The surface our binder covers is a stretch of beta strands with two hydrophobic helix residues beside it. The target is a bacterial aldoketomutase, and the binder is a nanobody, numbered sequentially along its chain rather than by an antibody scheme.

Target sequence: MSMKAKRLLHTRLRISNLEESIKFFTQVLGMNVVRQTKSPRGSVLTFLRIAGSEEEIELCYYPESGKVDVPPDLIHLAFEVDNLEQFGIHSSKLGYPFSDGPTITSSGTKFAFIDGPDGYEIELIERKENDSI

Starting nanobody: QVQLQESGGGLVQAGGSLRLSCAASGQTDSISAMGWFRQAPGKEREFVALIWLIVSLPYYADSVQGRFTISRDNAETTVYLQMNSLKPEDTAVYYCAALEFGLDPRREGFKYWGQGTQVTVSS

Predicted structure:
Amino acid sequence: MSMKAKRLLHTRLRISNLEESIKFFTQVLGMNVVRQTKSPRGSVLTFLRIAGSEEEIELCYYPESGKVDVPPDLIHLAFEVDNLEQFGIHSSKLGYPFSDGPTITSSGTKFAFIDGPDGYEIELIERKENDSI
Amino acid sequence: QVQLQESGGGLVQAGGSLRLSCAASGQTDSISAMGWFRQAPGKEREFVALIWLIVSLPYYADSVQGRFTISRDNAETTVYLQMNSLKPEDTAVYYCAALEFGLDPRREGFKYWGQGTQVTVSS
């Protein structure tokens, strides 16, 4: 028996607007809704996943807790993309231009940021081909 | 606990349109999604479309994308499948299905099923 966690299963994000947030994660990031539920106190919980990954994002909509406004530099989520320039064109058309970058590191990795709904920062990373260890 | 009643099947010529309906009754406020599956003779049942009810978010199989539209009636727990540009290969029994809150349809499947309605597309 191992005394370590086995997997990161999900990250919960509290959100202000359910439709806007689902649209962002499904249309900009290409995630799919995989289940929804309600908590006993009335929170609407929406779970999303990217094909090929097991980790999920859990959106928690609970209007009684008020508007969500994530401060800068508190947290971000990073997603790998195949082509950062083409992703930037795609996300800009949907109303989410890069908020920082693009930047190219000395190793040739490209990255940029977008600001998601409620101020959730998203990092987008294009790795070089054969960049696996 | 949840009963599903399909209607709207029938015979239609290729290129035509048909609209299926599925009304849910019983404990319908515990349903997170409703959808459609189909089974052609000699084939396994396959996914066609689903709609997540809280936000009316639709998903489609690749084979029907752009031709079929799933929608819902906000006043009743009823979903519709508008099938346009029908092809002979769309011929199948179409089943309505419903998913309880908290379940992942890809891991756990749908719990509630209708009896099916025949759709036949002639050339």

The nanobody's CDR2 loop lies against target residues Asn32 to Gln36 and reaches Leu18, Ile22 and Val44. CDR3 follows the same strand as far as target Lys38 and also meets Arg49. All structures and outcomes here come from computation, not from measurement. Each candidate is built on the running best and compared with it, and every mutation is in the binder.

Q: Binder Asp104 rests on target Val34 and forms a salt bridge with Arg49, close to the like-charged Glu56. What happens to binding with p.Asp104Ala?

A: It is predicted to go down, so Asp104 stays. The model cannot place this candidate reliably. Alanine probably gives up the contacts of aspartate and offers nothing in exchange.

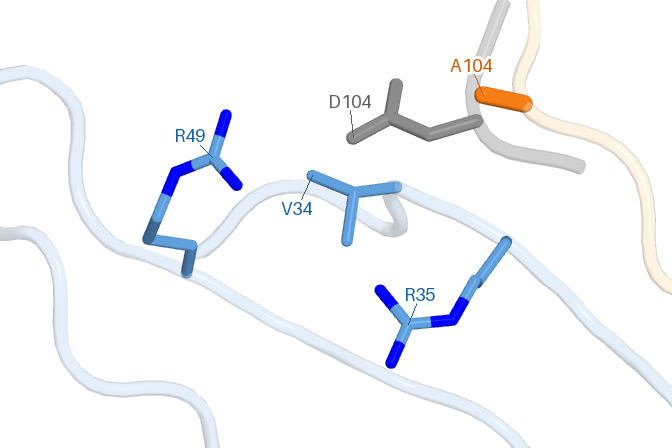
The p.Asp104Ala site, with the old side chain gray, the new one orange, and target Val34, Arg35 and Arg49 blue. The close-ups each come from a single predicted structure, whose polar contacts are dashed; some don't hold up in repeat predictions, and the text doesn't count them.

Q: Binder Val55 touches target Leu18 and Ile22, Phe101 lies on target Thr37 and Lys38, and Arg107 sits near target Arg35 and Arg49. How do p.Val55Phe, p.Phe101Trp and p.Arg107Ile together alter the interaction?

A: The predicted interaction is diminished, and we keep the starting design. With three changes and no dependable structure, we cannot single out a cause.

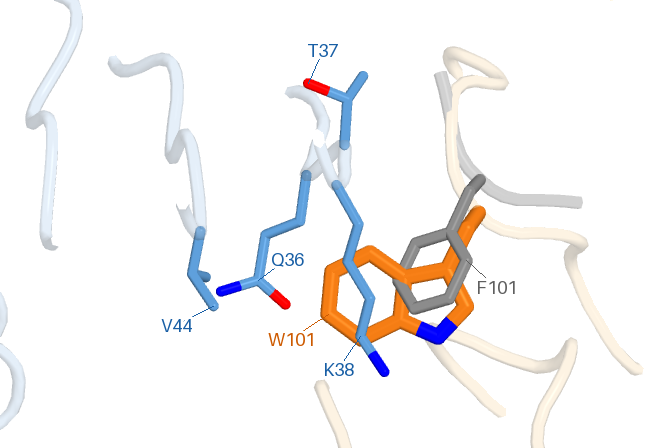
The p.Phe101Trp site with target Gln36, Thr37, Lys38 and Val44.

Q: Binder Trp52 spans target Val33 to Gln36, and binder Leu57 also touches Val33. Would p.Trp52Glu with p.Leu57Val be worth keeping?

A: No, predicted binding declines, and the new contacts are uncertain. Both mutations remove hydrophobic surface, which may leave the strand poorly covered.

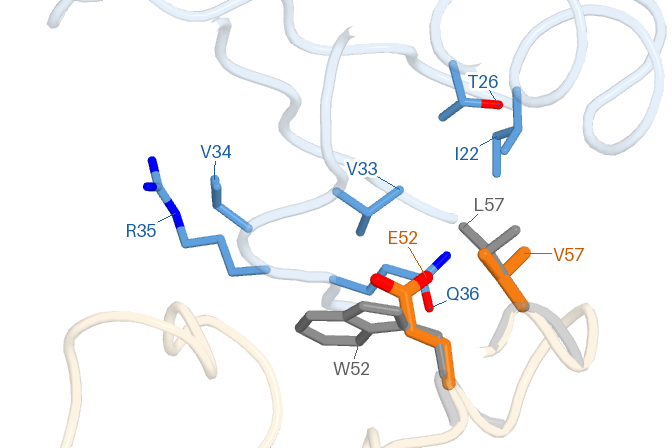
Mutations p.Trp52Glu and p.Leu57Val laid onto the earlier pose, with target Ile22 and Val33 to Gln36.

Q: Binder Pro105 only grazes target Val34. What is the likely effect of p.Pro105Ala?

A: A predicted gain in binding, so Ala105 enters the running best. Its backbone hydrogen-bonds to the backbone of target Val34. Proline lacks an amide hydrogen, and supplying one plausibly lets the loop pair with the strand.

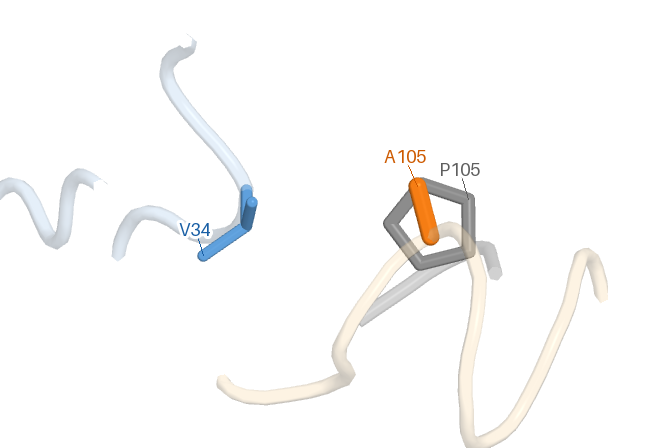
The p.Pro105Ala site with target Val34.

Q: Binder Trp52 covers target Val33 to Gln36, Phe101 now lies on target Gln36 and Thr37, and Asp104 pairs with target Arg49. Would p.Trp52Ile, p.Phe101Leu and p.Asp104Arg make a stronger or a weaker candidate?

A: Far weaker, by prediction, and none is kept. No clear binding arrangement emerges. Losing two aromatic side chains could contribute, as could putting a positive charge beside target Arg49.

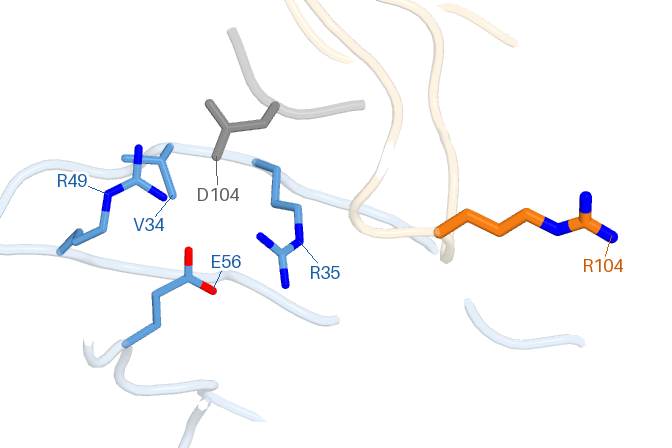
Mutation p.Asp104Arg laid onto the earlier pose, with target Val34, Arg35, Arg49 and Glu56.

Q: Binder Val55 meets target Leu18 and Ile22, Tyr59 touches target Asn32 and hydrogen-bonds to the Val33 backbone, and Leu103 brushes target Val34 and Arg35. Would p.Val55Lys, p.Tyr59Met and p.Leu103Met hurt the grip?

A: Yes, they are expected to weaken it greatly, and we drop them. The modelled complex is unreliable, but a charge against the hydrophobic helix and the loss of the tyrosine hydroxyl are both suspects.

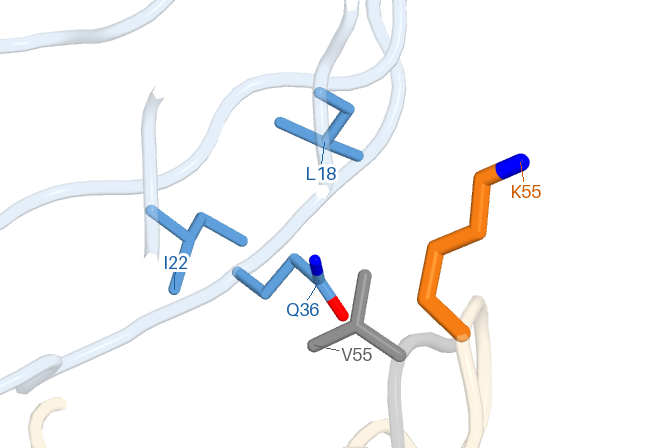
The p.Val55Lys site with target Leu18, Ile22 and Gln36.

Q: Binder Trp52 and Phe101 together cover target Val33 to Thr37, while Leu103 skims target Val34 and Arg35. What happens to binding with p.Trp52Ala, p.Phe101Tyr and p.Leu103Ile?

A: It falls sharply in the prediction, and the running best stands. The placement is uncertain. Stripping away the broad Trp52 ring seems the likeliest cause, though this candidate does not isolate it.

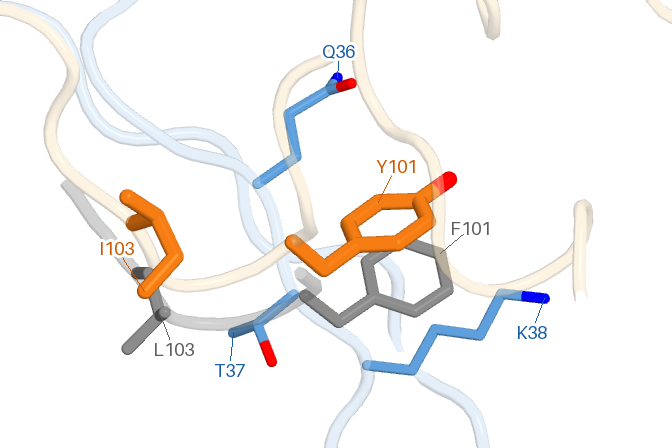
Mutations p.Phe101Tyr and p.Leu103Ile with target Gln36, Thr37 and Lys38.

Q: Binder Ile54 sits against target Gln36 and Val44. How does p.Ile54Tyr alter the interaction?

A: The computed interaction is enhanced, and Tyr54 is carried forward. It keeps target Val44 and exchanges Gln36 for Leu18, so the longer ring may help by bridging strand and helix. Elsewhere, binder Phe101 gains contact with target Val44, while binder Arg107 loses both its closeness to target Arg35 and a salt bridge with Glu56.

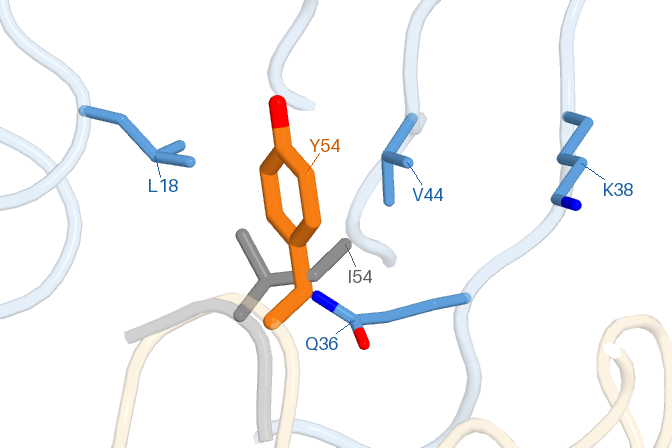
The p.Ile54Tyr site with target Leu18, Gln36, Lys38 and Val44.

Q: Binder Leu103 makes only glancing contact with target Val34 and Arg35. Would p.Leu103Tyr be worth adopting?

A: Not especially; predicted binding barely changes, and leucine stays. Tyrosine touches the same residues just as lightly, suggesting that this side chain contributes little.

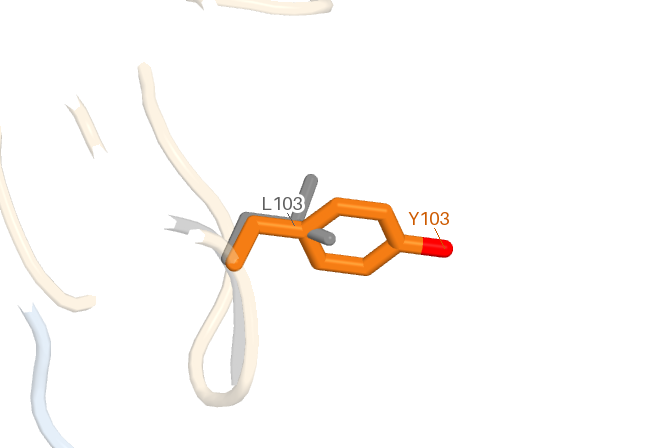
A close view of p.Leu103Tyr.

Q: Binder Phe101 contacts target Gln36, Thr37, Lys38 and Val44, and Gly102 shares a backbone hydrogen bond with target Gln36. What is the likely effect of p.Phe101His with p.Gly102Gln?

A: A predicted loss in binding, so neither is kept. His101 only grazes target Gln36 and Thr37, and Gln102 leans on Thr37 without the backbone bond. Binder Ser32 and Tyr54 gain contact with target Gln36, but Tyr54 leaves target Leu18 and Tyr59 loses target Asn32 and Val33. A smaller, polar ring or the loss of glycine's flexibility may shift the whole binder.

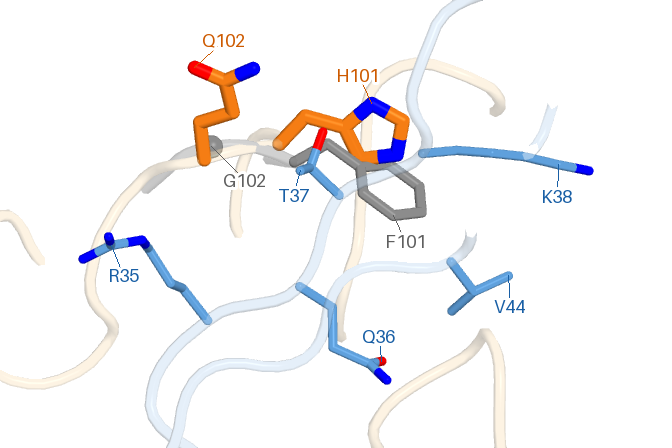
Mutations p.Phe101His and p.Gly102Gln with target Arg35 to Lys38 and Val44.

Q: Binder Asp104 still pairs with target Arg49, near Glu56. Would p.Asp104Ser make a stronger or a weaker candidate?

A: Much weaker, the model suggests, with no trustworthy structure, so we retain aspartate. Like alanine, serine is probably too small to replace the lost salt bridge with other contacts.

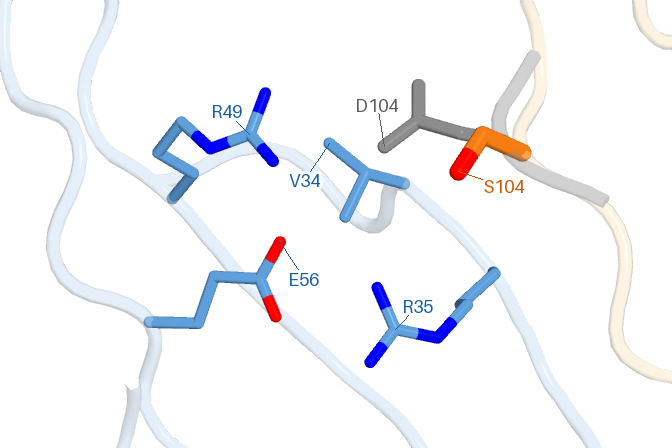
The p.Asp104Ser site with target Val34, Arg35, Arg49 and Glu56.

Q: Binder Tyr54 links target Leu18 and Val44. Would p.Tyr54Trp hurt the grip?

A: Yes, it is predicted to weaken binding, and tyrosine stays. Tryptophan holds target Val44 but loses Leu18, so shape appears to matter more than bulk here.

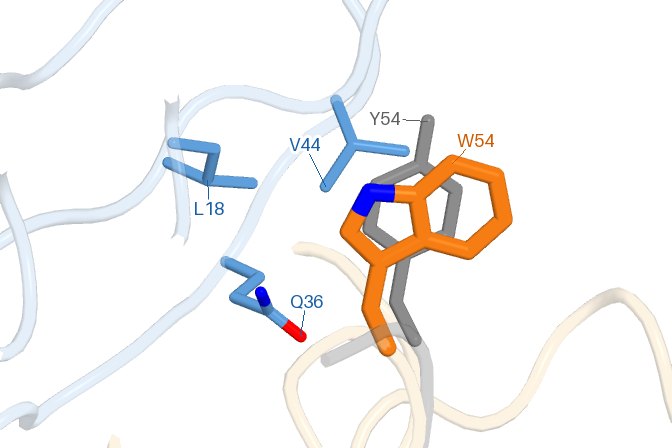
The p.Tyr54Trp site with target Leu18, Gln36 and Val44.

Q: Binder Ser32, in CDR1, just reaches target Gln36. What happens to binding with p.Ser32Asn?

A: It is predicted to drop steeply, and serine is retained. The model finds no convincing placement, and so light an original contact does not explain so large a loss.

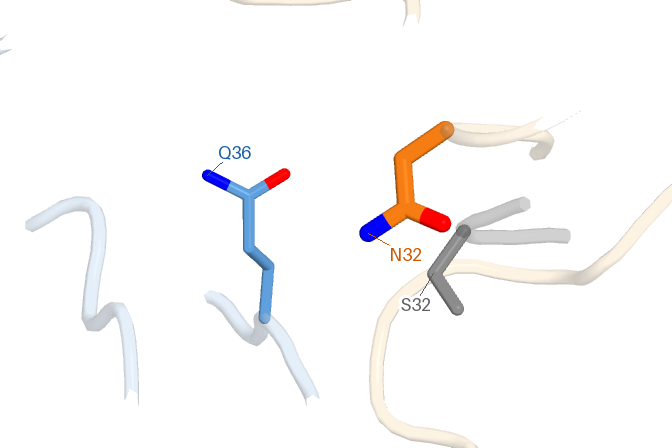
The p.Ser32Asn site with target Gln36.

Q: Binder Trp52 lies across target Val33, Val34, Arg35 and Gln36. How does p.Trp52Val alone alter the interaction?

A: The computed interaction is greatly diminished, with no reliable geometry, and Trp52 stays. This time the position is isolated. Valine is hydrophobic too, so the breadth of the ring is probably what counts, in keeping with the candidates carrying glutamate, isoleucine or alanine here.

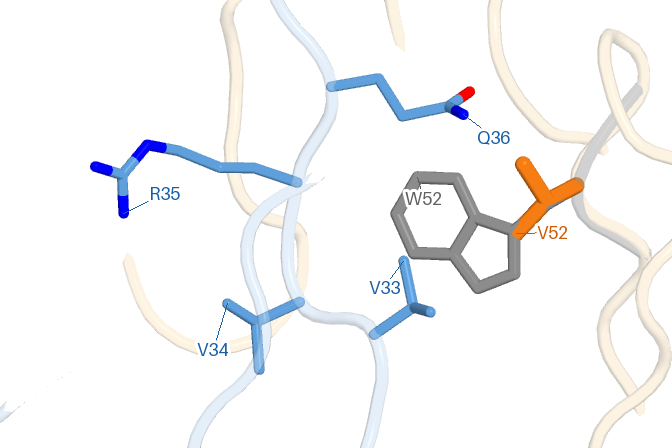
Mutation p.Trp52Val laid onto the earlier pose, with target Val33 to Gln36.

Q: Binder Asp29 scarcely meets target Lys38. Would p.Asp29Glu be worth keeping?

A: Not especially; predicted binding is about the same, and we leave it out. Glu29 makes a hydrogen bond through its backbone to target Lys38, but this apparently adds little.

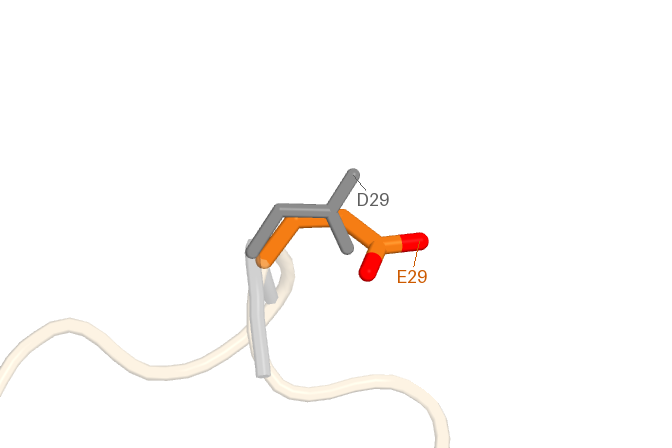
A close view of p.Asp29Glu.

Q: Binder Phe101 rests on target Gln36, Thr37, Lys38 and Val44, and Arg107 presses against the like-charged target Arg49. What is the likely effect of p.Phe101Trp with p.Arg107Ile?

A: A large predicted gain, and both join the running best. Trp101 covers the same residues, while Ile107 has no lasting target contact. Binder Tyr59 loses its hydrogen bond to target Val33, and Asp104 parts from target Arg49 and Glu56. A broader ring, relief of charge repulsion, or both may explain the gain. This pair fared worse alongside p.Val55Phe, which casts suspicion on Phe55, although that candidate also lacked Tyr54 and Ala105.

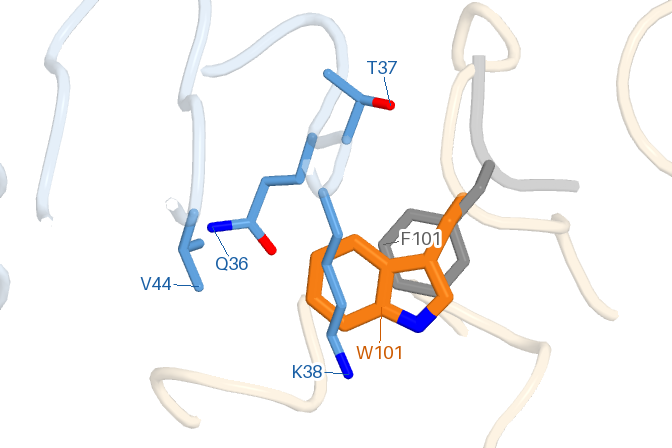
The p.Phe101Trp site with target Gln36, Thr37, Lys38 and Val44.

Q: Binder Asp104 now forms a salt bridge with target Arg35, while Ile31 and Ile107 have no stable target contact. Would p.Ile31Leu, p.Asp104Tyr and p.Ile107Glu make a stronger or a weaker candidate?

A: Stronger, by prediction, and all three are kept. Tyr104 lies against target Val34, Arg35 and Glu56 and hydrogen-bonds to Glu56. Neither Leu31 nor Glu107 engages the target steadily. Tyrosine plausibly replaces the salt bridge with contacts that alanine and serine cannot make, but its share of the gain is not isolated.

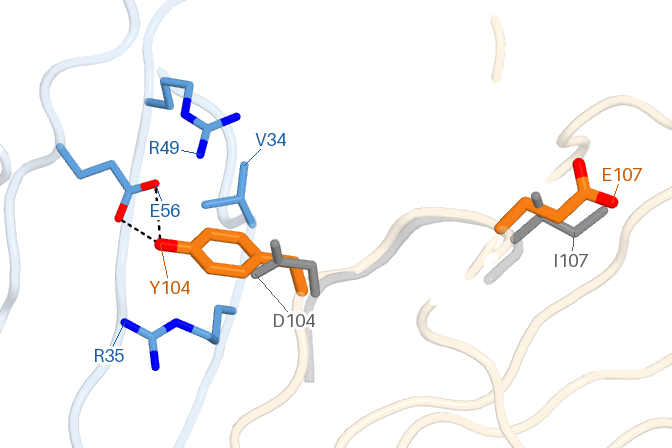
Mutations p.Asp104Tyr and p.Ile107Glu with target Val34, Arg35, Arg49 and Glu56.

This candidate is the best overall, with a confidently modelled interface and far better predicted binding than the start. It carries p.Ile31Leu, p.Ile54Tyr, p.Phe101Trp, p.Asp104Tyr, p.Pro105Ala and p.Arg107Glu.

Final nanobody: QVQLQESGGGLVQAGGSLRLSCAASGQTDSLSAMGWFRQAPGKEREFVALIWLYVSLPYYADSVQGRFTISRDNAETTVYLQMNSLKPEDTAVYYCAALEWGLYAREEGFKYWGQGTQVTVSS

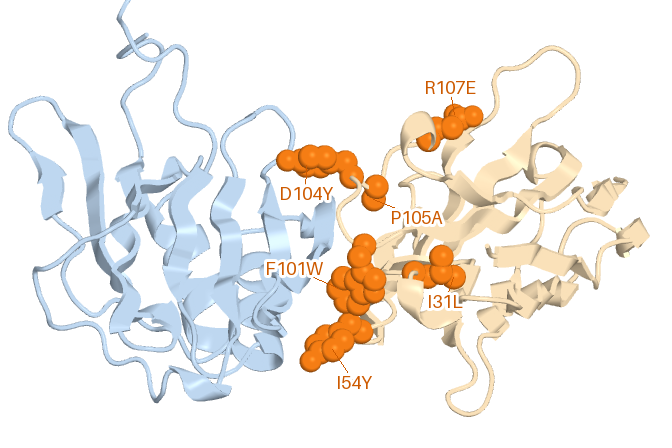
The final complex, with the target pale blue, the binder pale orange, and side chains that differ from the start as orange spheres.

What, then, does this target want from a binder? The predictions favor broad aromatic side chains over its strand, with binder Trp52 on target Val33 to Gln36 and Trp101 on target Gln36 to Lys38. They also favor backbone pairing through binder Gly102 and Ala105. Toward the helix, binder Tyr54 reaches target Leu18 and the compact, hydrophobic Val55 meets target Leu18 and Ile22, while binder Leu57 and Tyr59 cover the start of the strand. Binder position 104 seems to need a side chain that engages the charged patch, either by a salt bridge or through tyrosine's ring and hydroxyl.

In the binder, the predictions argue against shrinking Trp52, and against alanine or serine at 104, proline at 105, tryptophan at 54 and asparagine at 32. With less certainty, since these were tested only in combinations, they discourage bulk or charge at 55, replacing Gly102, and a positive charge at 107 beside the target's arginines.